Researcher: The target is a DUF3343 domain-containing protein from Eubacteriales.

Target sequence: MAEETHTRRNFLRRDRENRCFMTFPNTTEAIKMEACCHAAGLPGRLVPVPGEITAGCGLAWMAERSWREEMEKLAENSRVIYEAVYEN

Starting nanobody, numbered sequentially along its chain: EVQLVESGGGLVQTGDSLRLSCAASGSNVISGSPAWFRQAPGKQRELVARVSSKDTINYADFAKVRFTISRDTAKQTVYLQMSSLRPEDTAVYYCAVFWDSGLYWGQGTQVTVSS

Modelled complex:
Amino acid sequence: MAEETHTRRNFLRRDRENRCFMTFPNTTEAIKMEACCHAAGLPGRLVPVPGEITAGCGLAWMAERSWREEMEKLAENSRVIYEAVYEN
Amino acid sequence: EVQLVESGGGLVQTGDSLRLSCAASGSNVISGSPAWFRQAPGKQRELVARVSSKDTINYADFAKVRFTISRDTAKQTVYLQMSSLRPEDTAVYYCAVFWDSGLYWGQGTQVTVSS
Repeated sequence: MAEETHTRRNFLRRDRENRCFMTFPNTTEAIKMEACCHAAGLPGRLVPVPGEITAGCGLAWMAERSWREEMEKLAENSRVIYEAVYEN
Repeated sequence: EVQLVESGGGLVQTGDSLRLSCAASGSNVISGSPAWFRQAPGKQRELVARVSSKDTINYADFAKVRFTISRDTAKQTVYLQMSSLRPEDTAVYYCAVFWDSGLYWGQGTQVTVSS
């Protein structure tokens, strides 16, 4: 059906979105990053860590890859402890 | 050192348009990640819009249709074009930028929208 094909194509386009994931050693740091991002107006959200990524806690901060530099700068300036940033 | 100076605020009527400007001193600071925030009396400061270093824009929901952020790196200036202004847009508007290792703020410009 055209609807199923359209839905599948939309899903595949989401999988190809340029995303990055910041991981954390524990949930406290993940929540701190979320609060800092909201206060600084950086887009993104906490999501379950993708299955191919090993992390200290099960949450990652996800945003479009175009915001990676800002995420890293904000975390460093706010003294958020993060492990790594991964890109899709 | 980085200095940010906002201008263009004032008293306008519902439905009017207004353009805010933020002039930066210092090398290339607007090429970082400039943003506009606002704070209405008794409310927390909130994002209006931010531009990433890769030119991706994040607008607050209330701003997506009516406001446009832009920058001119040659002039080291960031702009906020506001249209269809409403009384709830009354606030002090602040320019901010991520640059080098810090987040820098201007002192703000008052926008007041009357009925």

Modeller: Nothing here is measured in a lab; structures and outcomes alike are computed predictions.

Researcher: If the S52P/S101R/L103P variant were built, would it beat the starting design at binding?

Modeller: Probably not; it would fall far short, with no reliable pose predicted. Binder Ser52 normally hydrogen-bonds to the backbone of target Ser66 and rests against target Trp67. Proline cannot keep that bond, though the other replacements may also matter.

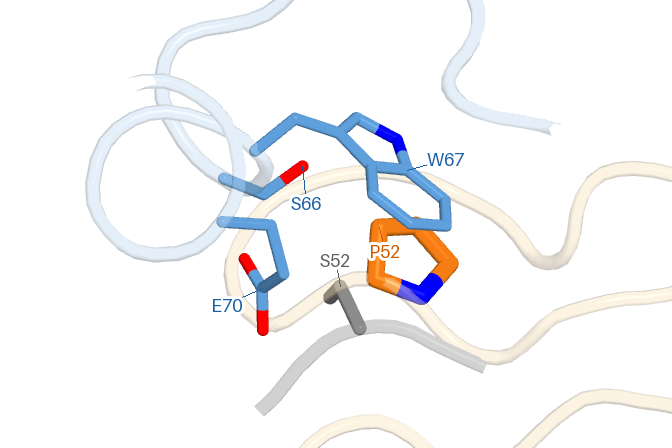
S52P overlaid on the starting pose, with the old side chain gray, the new one orange and target Ser66, Trp67 and Glu70 blue. The close-ups each come from a single predicted structure, whose polar contacts are dashed; the text goes by what most predictions agree on, which may be fewer bonds.

Researcher: Does S52P/F98L/S101D bind more tightly than the parent sequence, our best so far?

Modeller: No; predicted binding is far weaker, and the pose is uncertain. Proline again removes the binder's Ser52 hydroxyl, but its effect cannot be separated from the two CDR3 replacements.

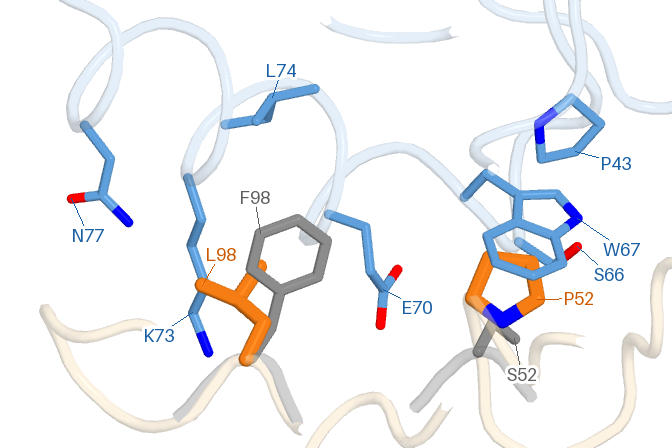
F98L and S52P on the parent pose, with target Ser66, Trp67 and Leu74.

Researcher: Does the nanobody bind better with K54R/T56G/G102T?

Modeller: No, it is predicted to bind much worse and finds no clear placement. In CDR2, binder Lys54 touches target Ser66, and binder Thr56 hydrogen-bonds to it. Glycine would forfeit that bond and might loosen the loop.

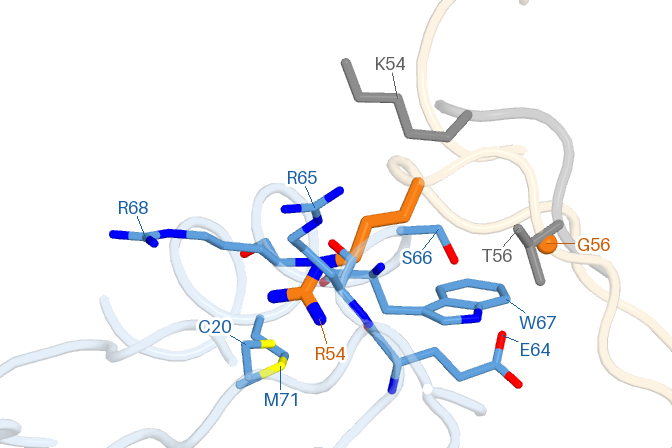
K54R and T56G on the parent pose, with target Ser66 and Trp67.

Researcher: Would S52Q alone beat the parent sequence?

Modeller: Probably not; it would fall far behind, with no dependable pose. Glutamine can still form hydrogen bonds, so binder Ser52's small size may be what suits the space beside target Ser66 and Trp67.

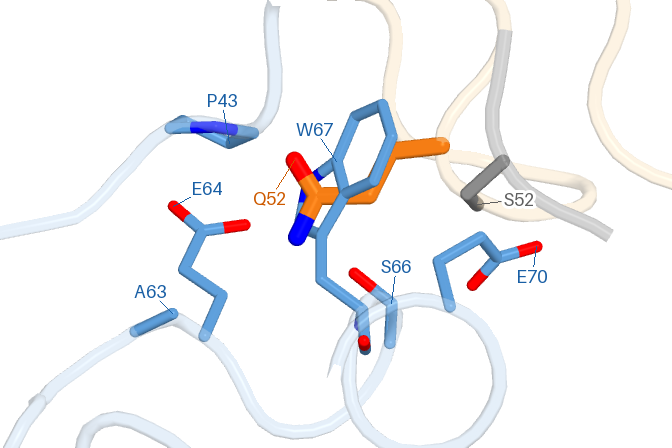
S52Q on the parent pose, with target Ser66, Trp67 and Glu70.

Researcher: Does T56S/F98L/S101R bind more tightly?

Modeller: Yes, it is predicted to, and it becomes the parent sequence. Binder Phe98 lies against target Leu42 and Leu74, whereas the smaller leucine meets target Glu70, Lys73 and Leu74, perhaps fitting that helix better. Binder Ser56 keeps threonine's contacts, and binder Arg101 only grazes target Asn77, as serine does. No single replacement can take the credit.

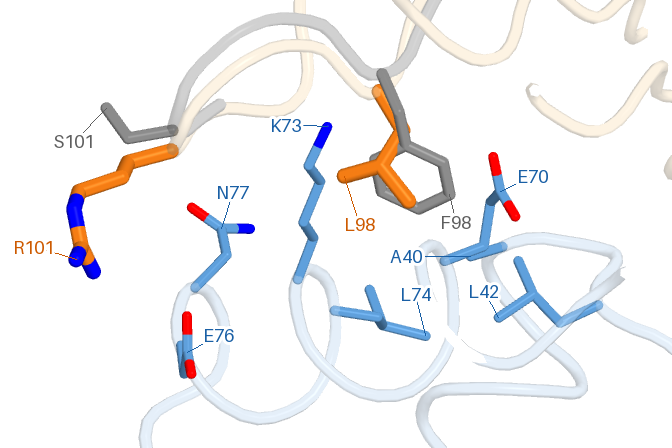
F98L and S101R, with target Glu70, Lys73, Leu74 and Asn77.

Researcher: Is binding better with G102I?

Modeller: Yes, modelled binding improves, and G102I is carried forward. Like glycine, the isoleucine only brushes target Asn77, but its neighbours gain contacts. Binder Arg101 now meets target Glu76 and hydrogen-bonds through its own backbone to target Asn77, which binder Leu103 also settles against. Replacing flexible glycine may steady CDR3.

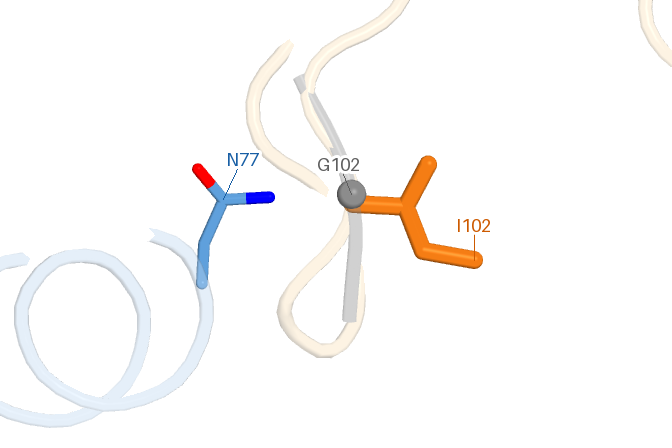
G102I, with target Asn77.

Researcher: If built, would S56M outdo this parent sequence?

Modeller: Probably not; it would fall far short. Methionine still touches target Ser66 and Trp67, but the hydrogen bonds from binder positions 56 and 52 to target Ser66 disappear, as does packing by binder Lys54 and Leu103. A small hydroxyl side chain seems to suit this spot.

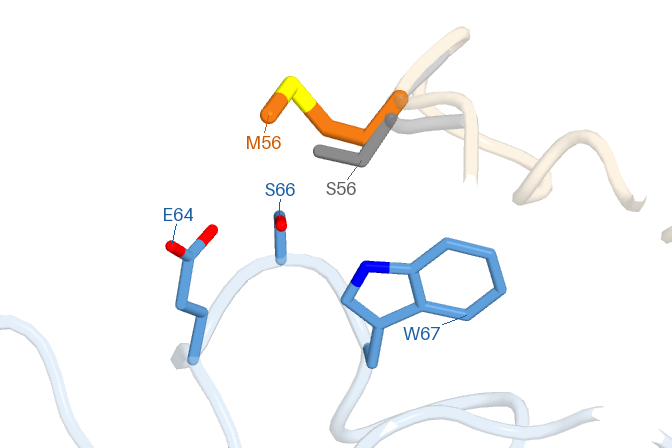
S56M, with target Glu64, Ser66 and Trp67.

Researcher: Does the L98I variant hold the target more tightly?

Modeller: No; computed binding is much weaker. Isoleucine keeps contact with target Lys73 but loses target Glu70 and Leu74, and binder Leu103 loses its packing too. Branching nearer the backbone probably fits this helix poorly, despite similar size and hydrophobicity.

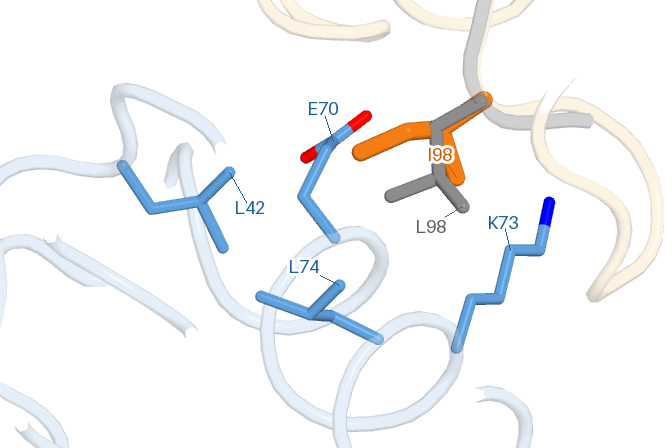
L98I, with target Glu70, Lys73 and Leu74.

Researcher: Does S33D/S53D/S56G improve binding?

Modeller: No, the prediction is far worse, without a trustworthy pose. Binder Ser33 touches target Glu70, and binder Ser53 hydrogen-bonds to target Glu69 and Glu70. Aspartates would plausibly repel these glutamates, while glycine removes another bonding hydroxyl.

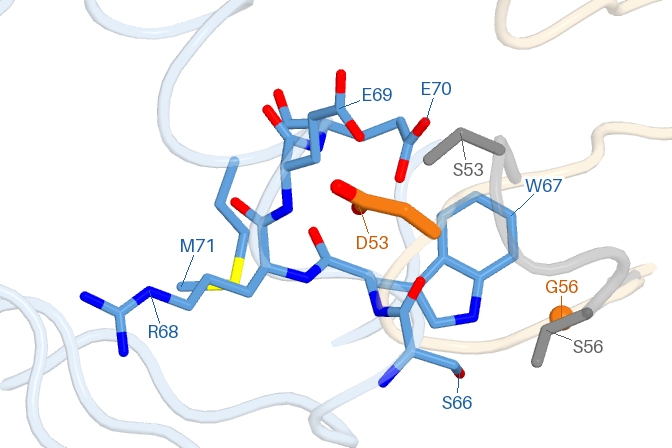
S53D and S56G on the parent pose, with target Ser66, Glu69 and Glu70.

Researcher: Would a nanobody carrying just S53N beat the parent sequence?

Modeller: Probably not; it would trail badly, and its placement is unclear. Binder Ser53 bonds to target Glu69 and Glu70 through its hydroxyl, and to the latter through its backbone too. Even neutral asparagine may be too large for that arrangement.

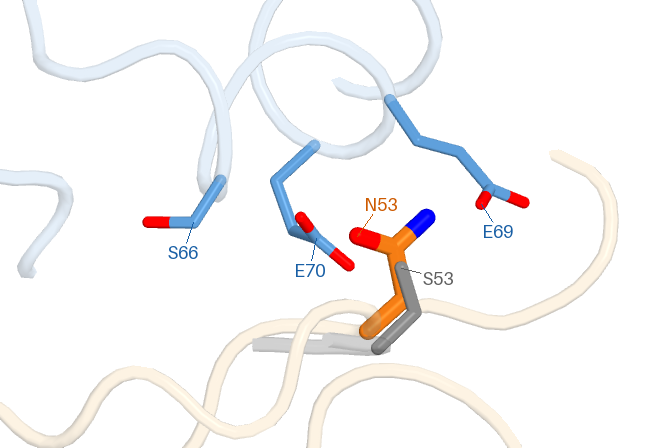
S53N on the parent pose, with target Ser66, Glu69 and Glu70.

Researcher: Does S33T/S52V/I102L bind more tightly?

Modeller: No; expected binding is far weaker, and no convincing pose emerges. Valine cannot reproduce binder Ser52's hydrogen bond, and threonine adds bulk beside target Glu70. This trial cannot tell which replacement matters most.

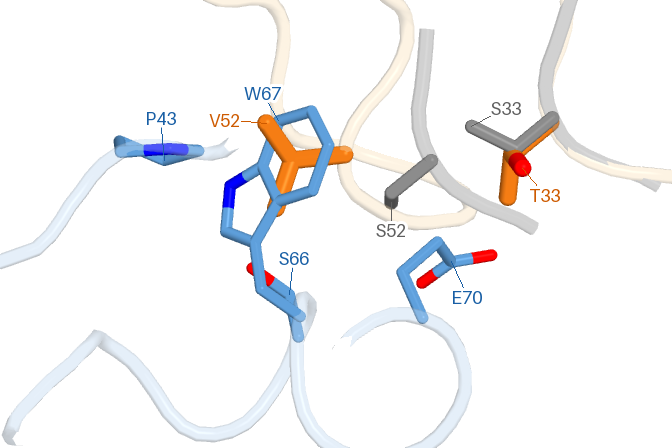
S52V and S33T on the parent pose, with target Ser66, Trp67 and Glu70.

Researcher: Is binding better with S33L alone?

Modeller: No, it is predicted to be much worse, with the pose unresolved. Binder Ser33, in CDR1, sits against target Glu70, where a larger, greasy side chain may crowd the charged group.

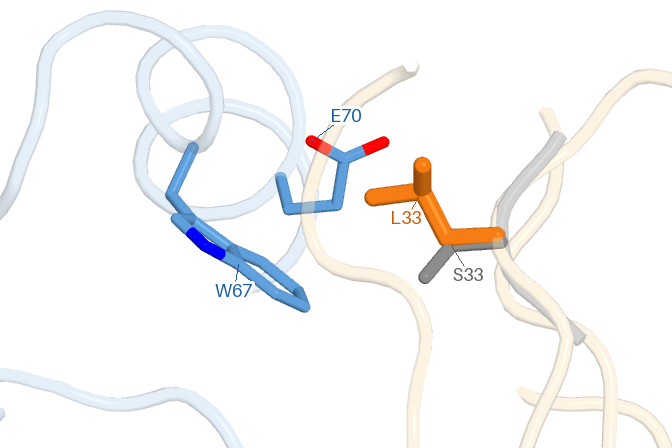
S33L on the parent pose, with target Trp67 and Glu70.

Researcher: Assuming N58L were built, would it beat the parent sequence?

Modeller: Probably not; it would fall far short. Leucine retains binder Asn58's contacts with target Pro43 and Trp67 but loses its hydrogen bond to the backbone of target Gly41. Binder Leu103 also loses its packing. Similar size apparently cannot substitute for the amide.

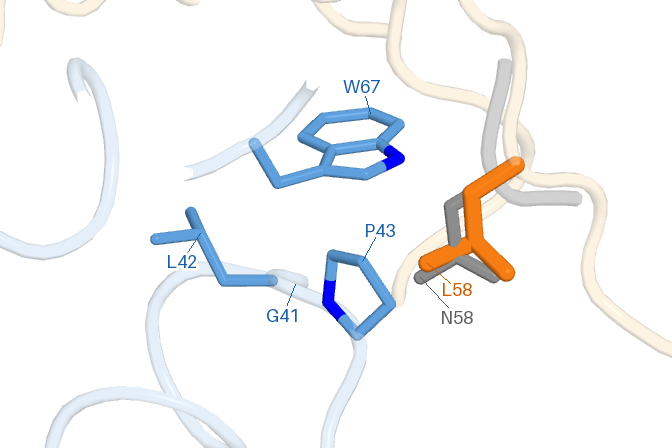
N58L, with target Gly41, Pro43 and Trp67.

Researcher: Does R50S/I57P/L98F give tighter binding?

Modeller: No; modelled binding is far weaker, with no settled pose. Binder Arg50 hydrogen-bonds to the backbone of target Ala40 and lies along target Leu42 and Trp67. Serine lacks that reach, though proline might also distort CDR2, and phenylalanine might undo leucine's fit.

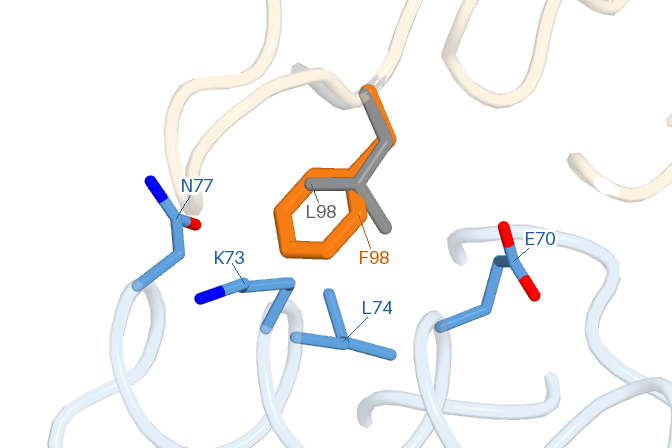
L98F on the parent pose, with target Glu70, Lys73 and Leu74.

Researcher: Does the nanobody bind better with R50K/V51L/R101L?

Modeller: No, it is computed to bind far worse and cannot be placed reliably. Lysine keeps binder Arg50's charge but lacks its flat guanidinium group, while R101L removes a positive charge near target Glu76. Any of the three replacements could contribute.

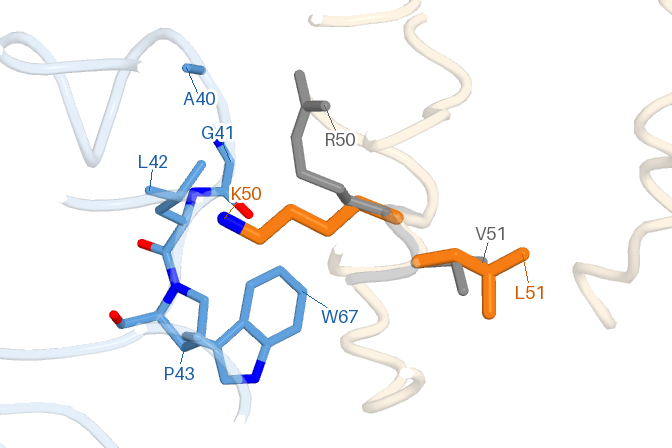
R50K and V51L on the parent pose, with target Ala40, Leu42 and Trp67.

Researcher: Would R50Q/S53W/I57F outperform the parent sequence?

Modeller: Probably not; it would lag far behind, with an uncertain pose. Glutamine shortens binder Arg50's reach, and tryptophan puts a bulky ring where binder Ser53 bonds to the target's glutamates. Binder Ile57 scarcely meets target Trp67, so contacts say little about its replacement.

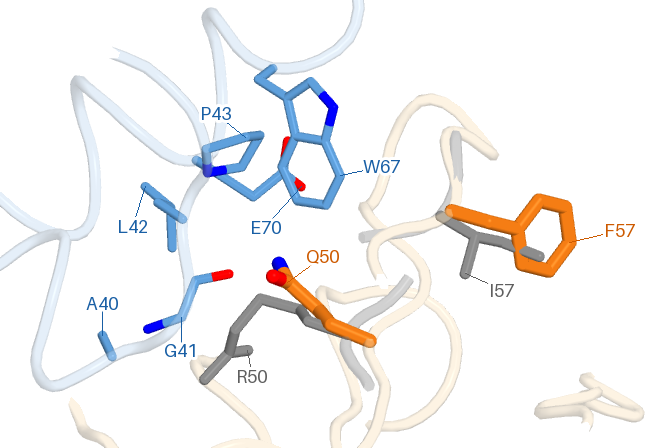
R50Q and I57F on the parent pose, with target Ala40, Leu42 and Trp67.

Researcher: Does S52D/S56R/D100E bind more tightly?

Modeller: No; predicted binding is much weaker, without a credible pose. Two small binder serines that bond to target Ser66 become larger and charged, which may disrupt that patch. Binder Asp100 only skims target Lys73, leaving its role unclear.

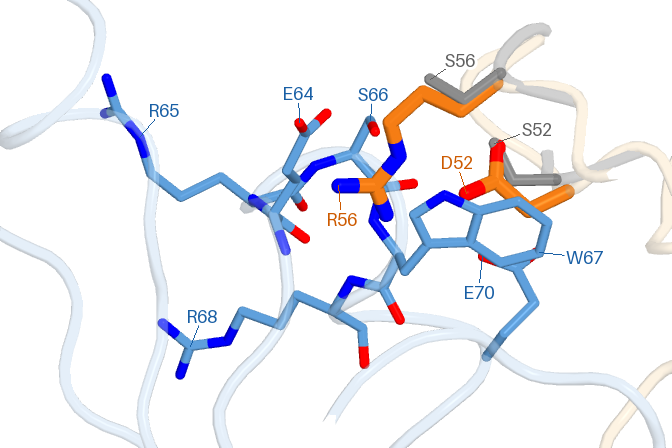
S52D and S56R on the parent pose, with target Ser66 and Trp67.

Researcher: Is binding better with R50S by itself?

Modeller: No, it is predicted to be far worse. Serine bonds to the backbone of target Gly41, and binder Phe37 gains contact with target Ala39. That apparently cannot make up for losing arginine's contacts with target Ala40, Leu42 and Trp67, along with binder Leu103's packing.

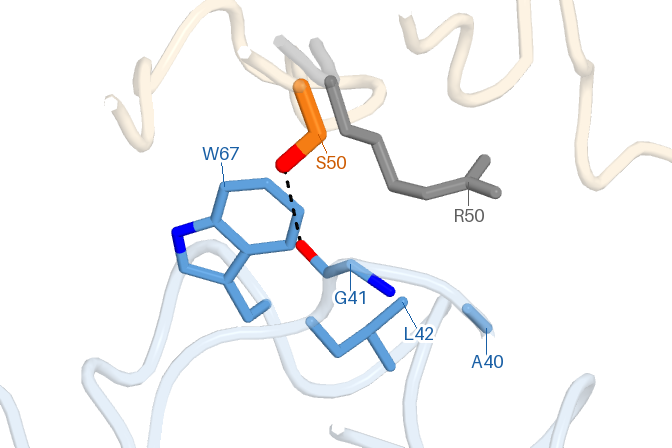
R50S, with target Ala40, Gly41, Leu42 and Trp67.

Researcher: Which design is best overall?

Modeller: The one carrying T56S/F98L/S101R/G102I. It is predicted to bind far better than the start, with moderate confidence in its interface.

Final sequence: EVQLVESGGGLVQTGDSLRLSCAASGSNVISGSPAWFRQAPGKQRELVARVSSKDSINYADFAKVRFTISRDTAKQTVYLQMSSLRPEDTAVYYCAVLWDRILYWGQGTQVTVSS

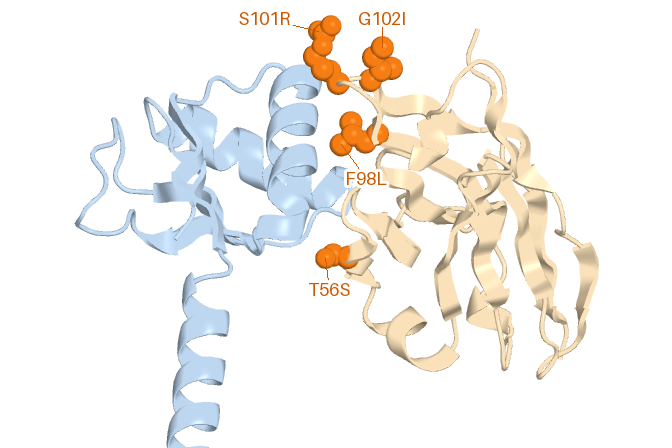
The final complex, with the target pale blue, the binder pale orange and side chains that differ from the start as orange spheres.

Researcher: What does this target want from a binder?

Modeller: The predictions favor a polar CDR2 gathered around target Trp67. That means binder Arg50 and Asn58 bonding to the target backbone at Ala40 and Gly41, and small hydroxyl side chains at binder positions 52, 53 and 56 bonding to target Ser66, Glu69 and Glu70. They also favor serine at binder position 33, leucine at 98 against the target helix, and isoleucine over glycine at 102, which seems to help its neighbours reach target Glu76 and Asn77.

They disfavor enlarging those serines, shortening binder Arg50, trading hydrogen bonds for hydrophobic contact, and isoleucine at binder position 98. Loop prolines and acidic residues facing the target's glutamates also look risky, though they appear only alongside other replacements.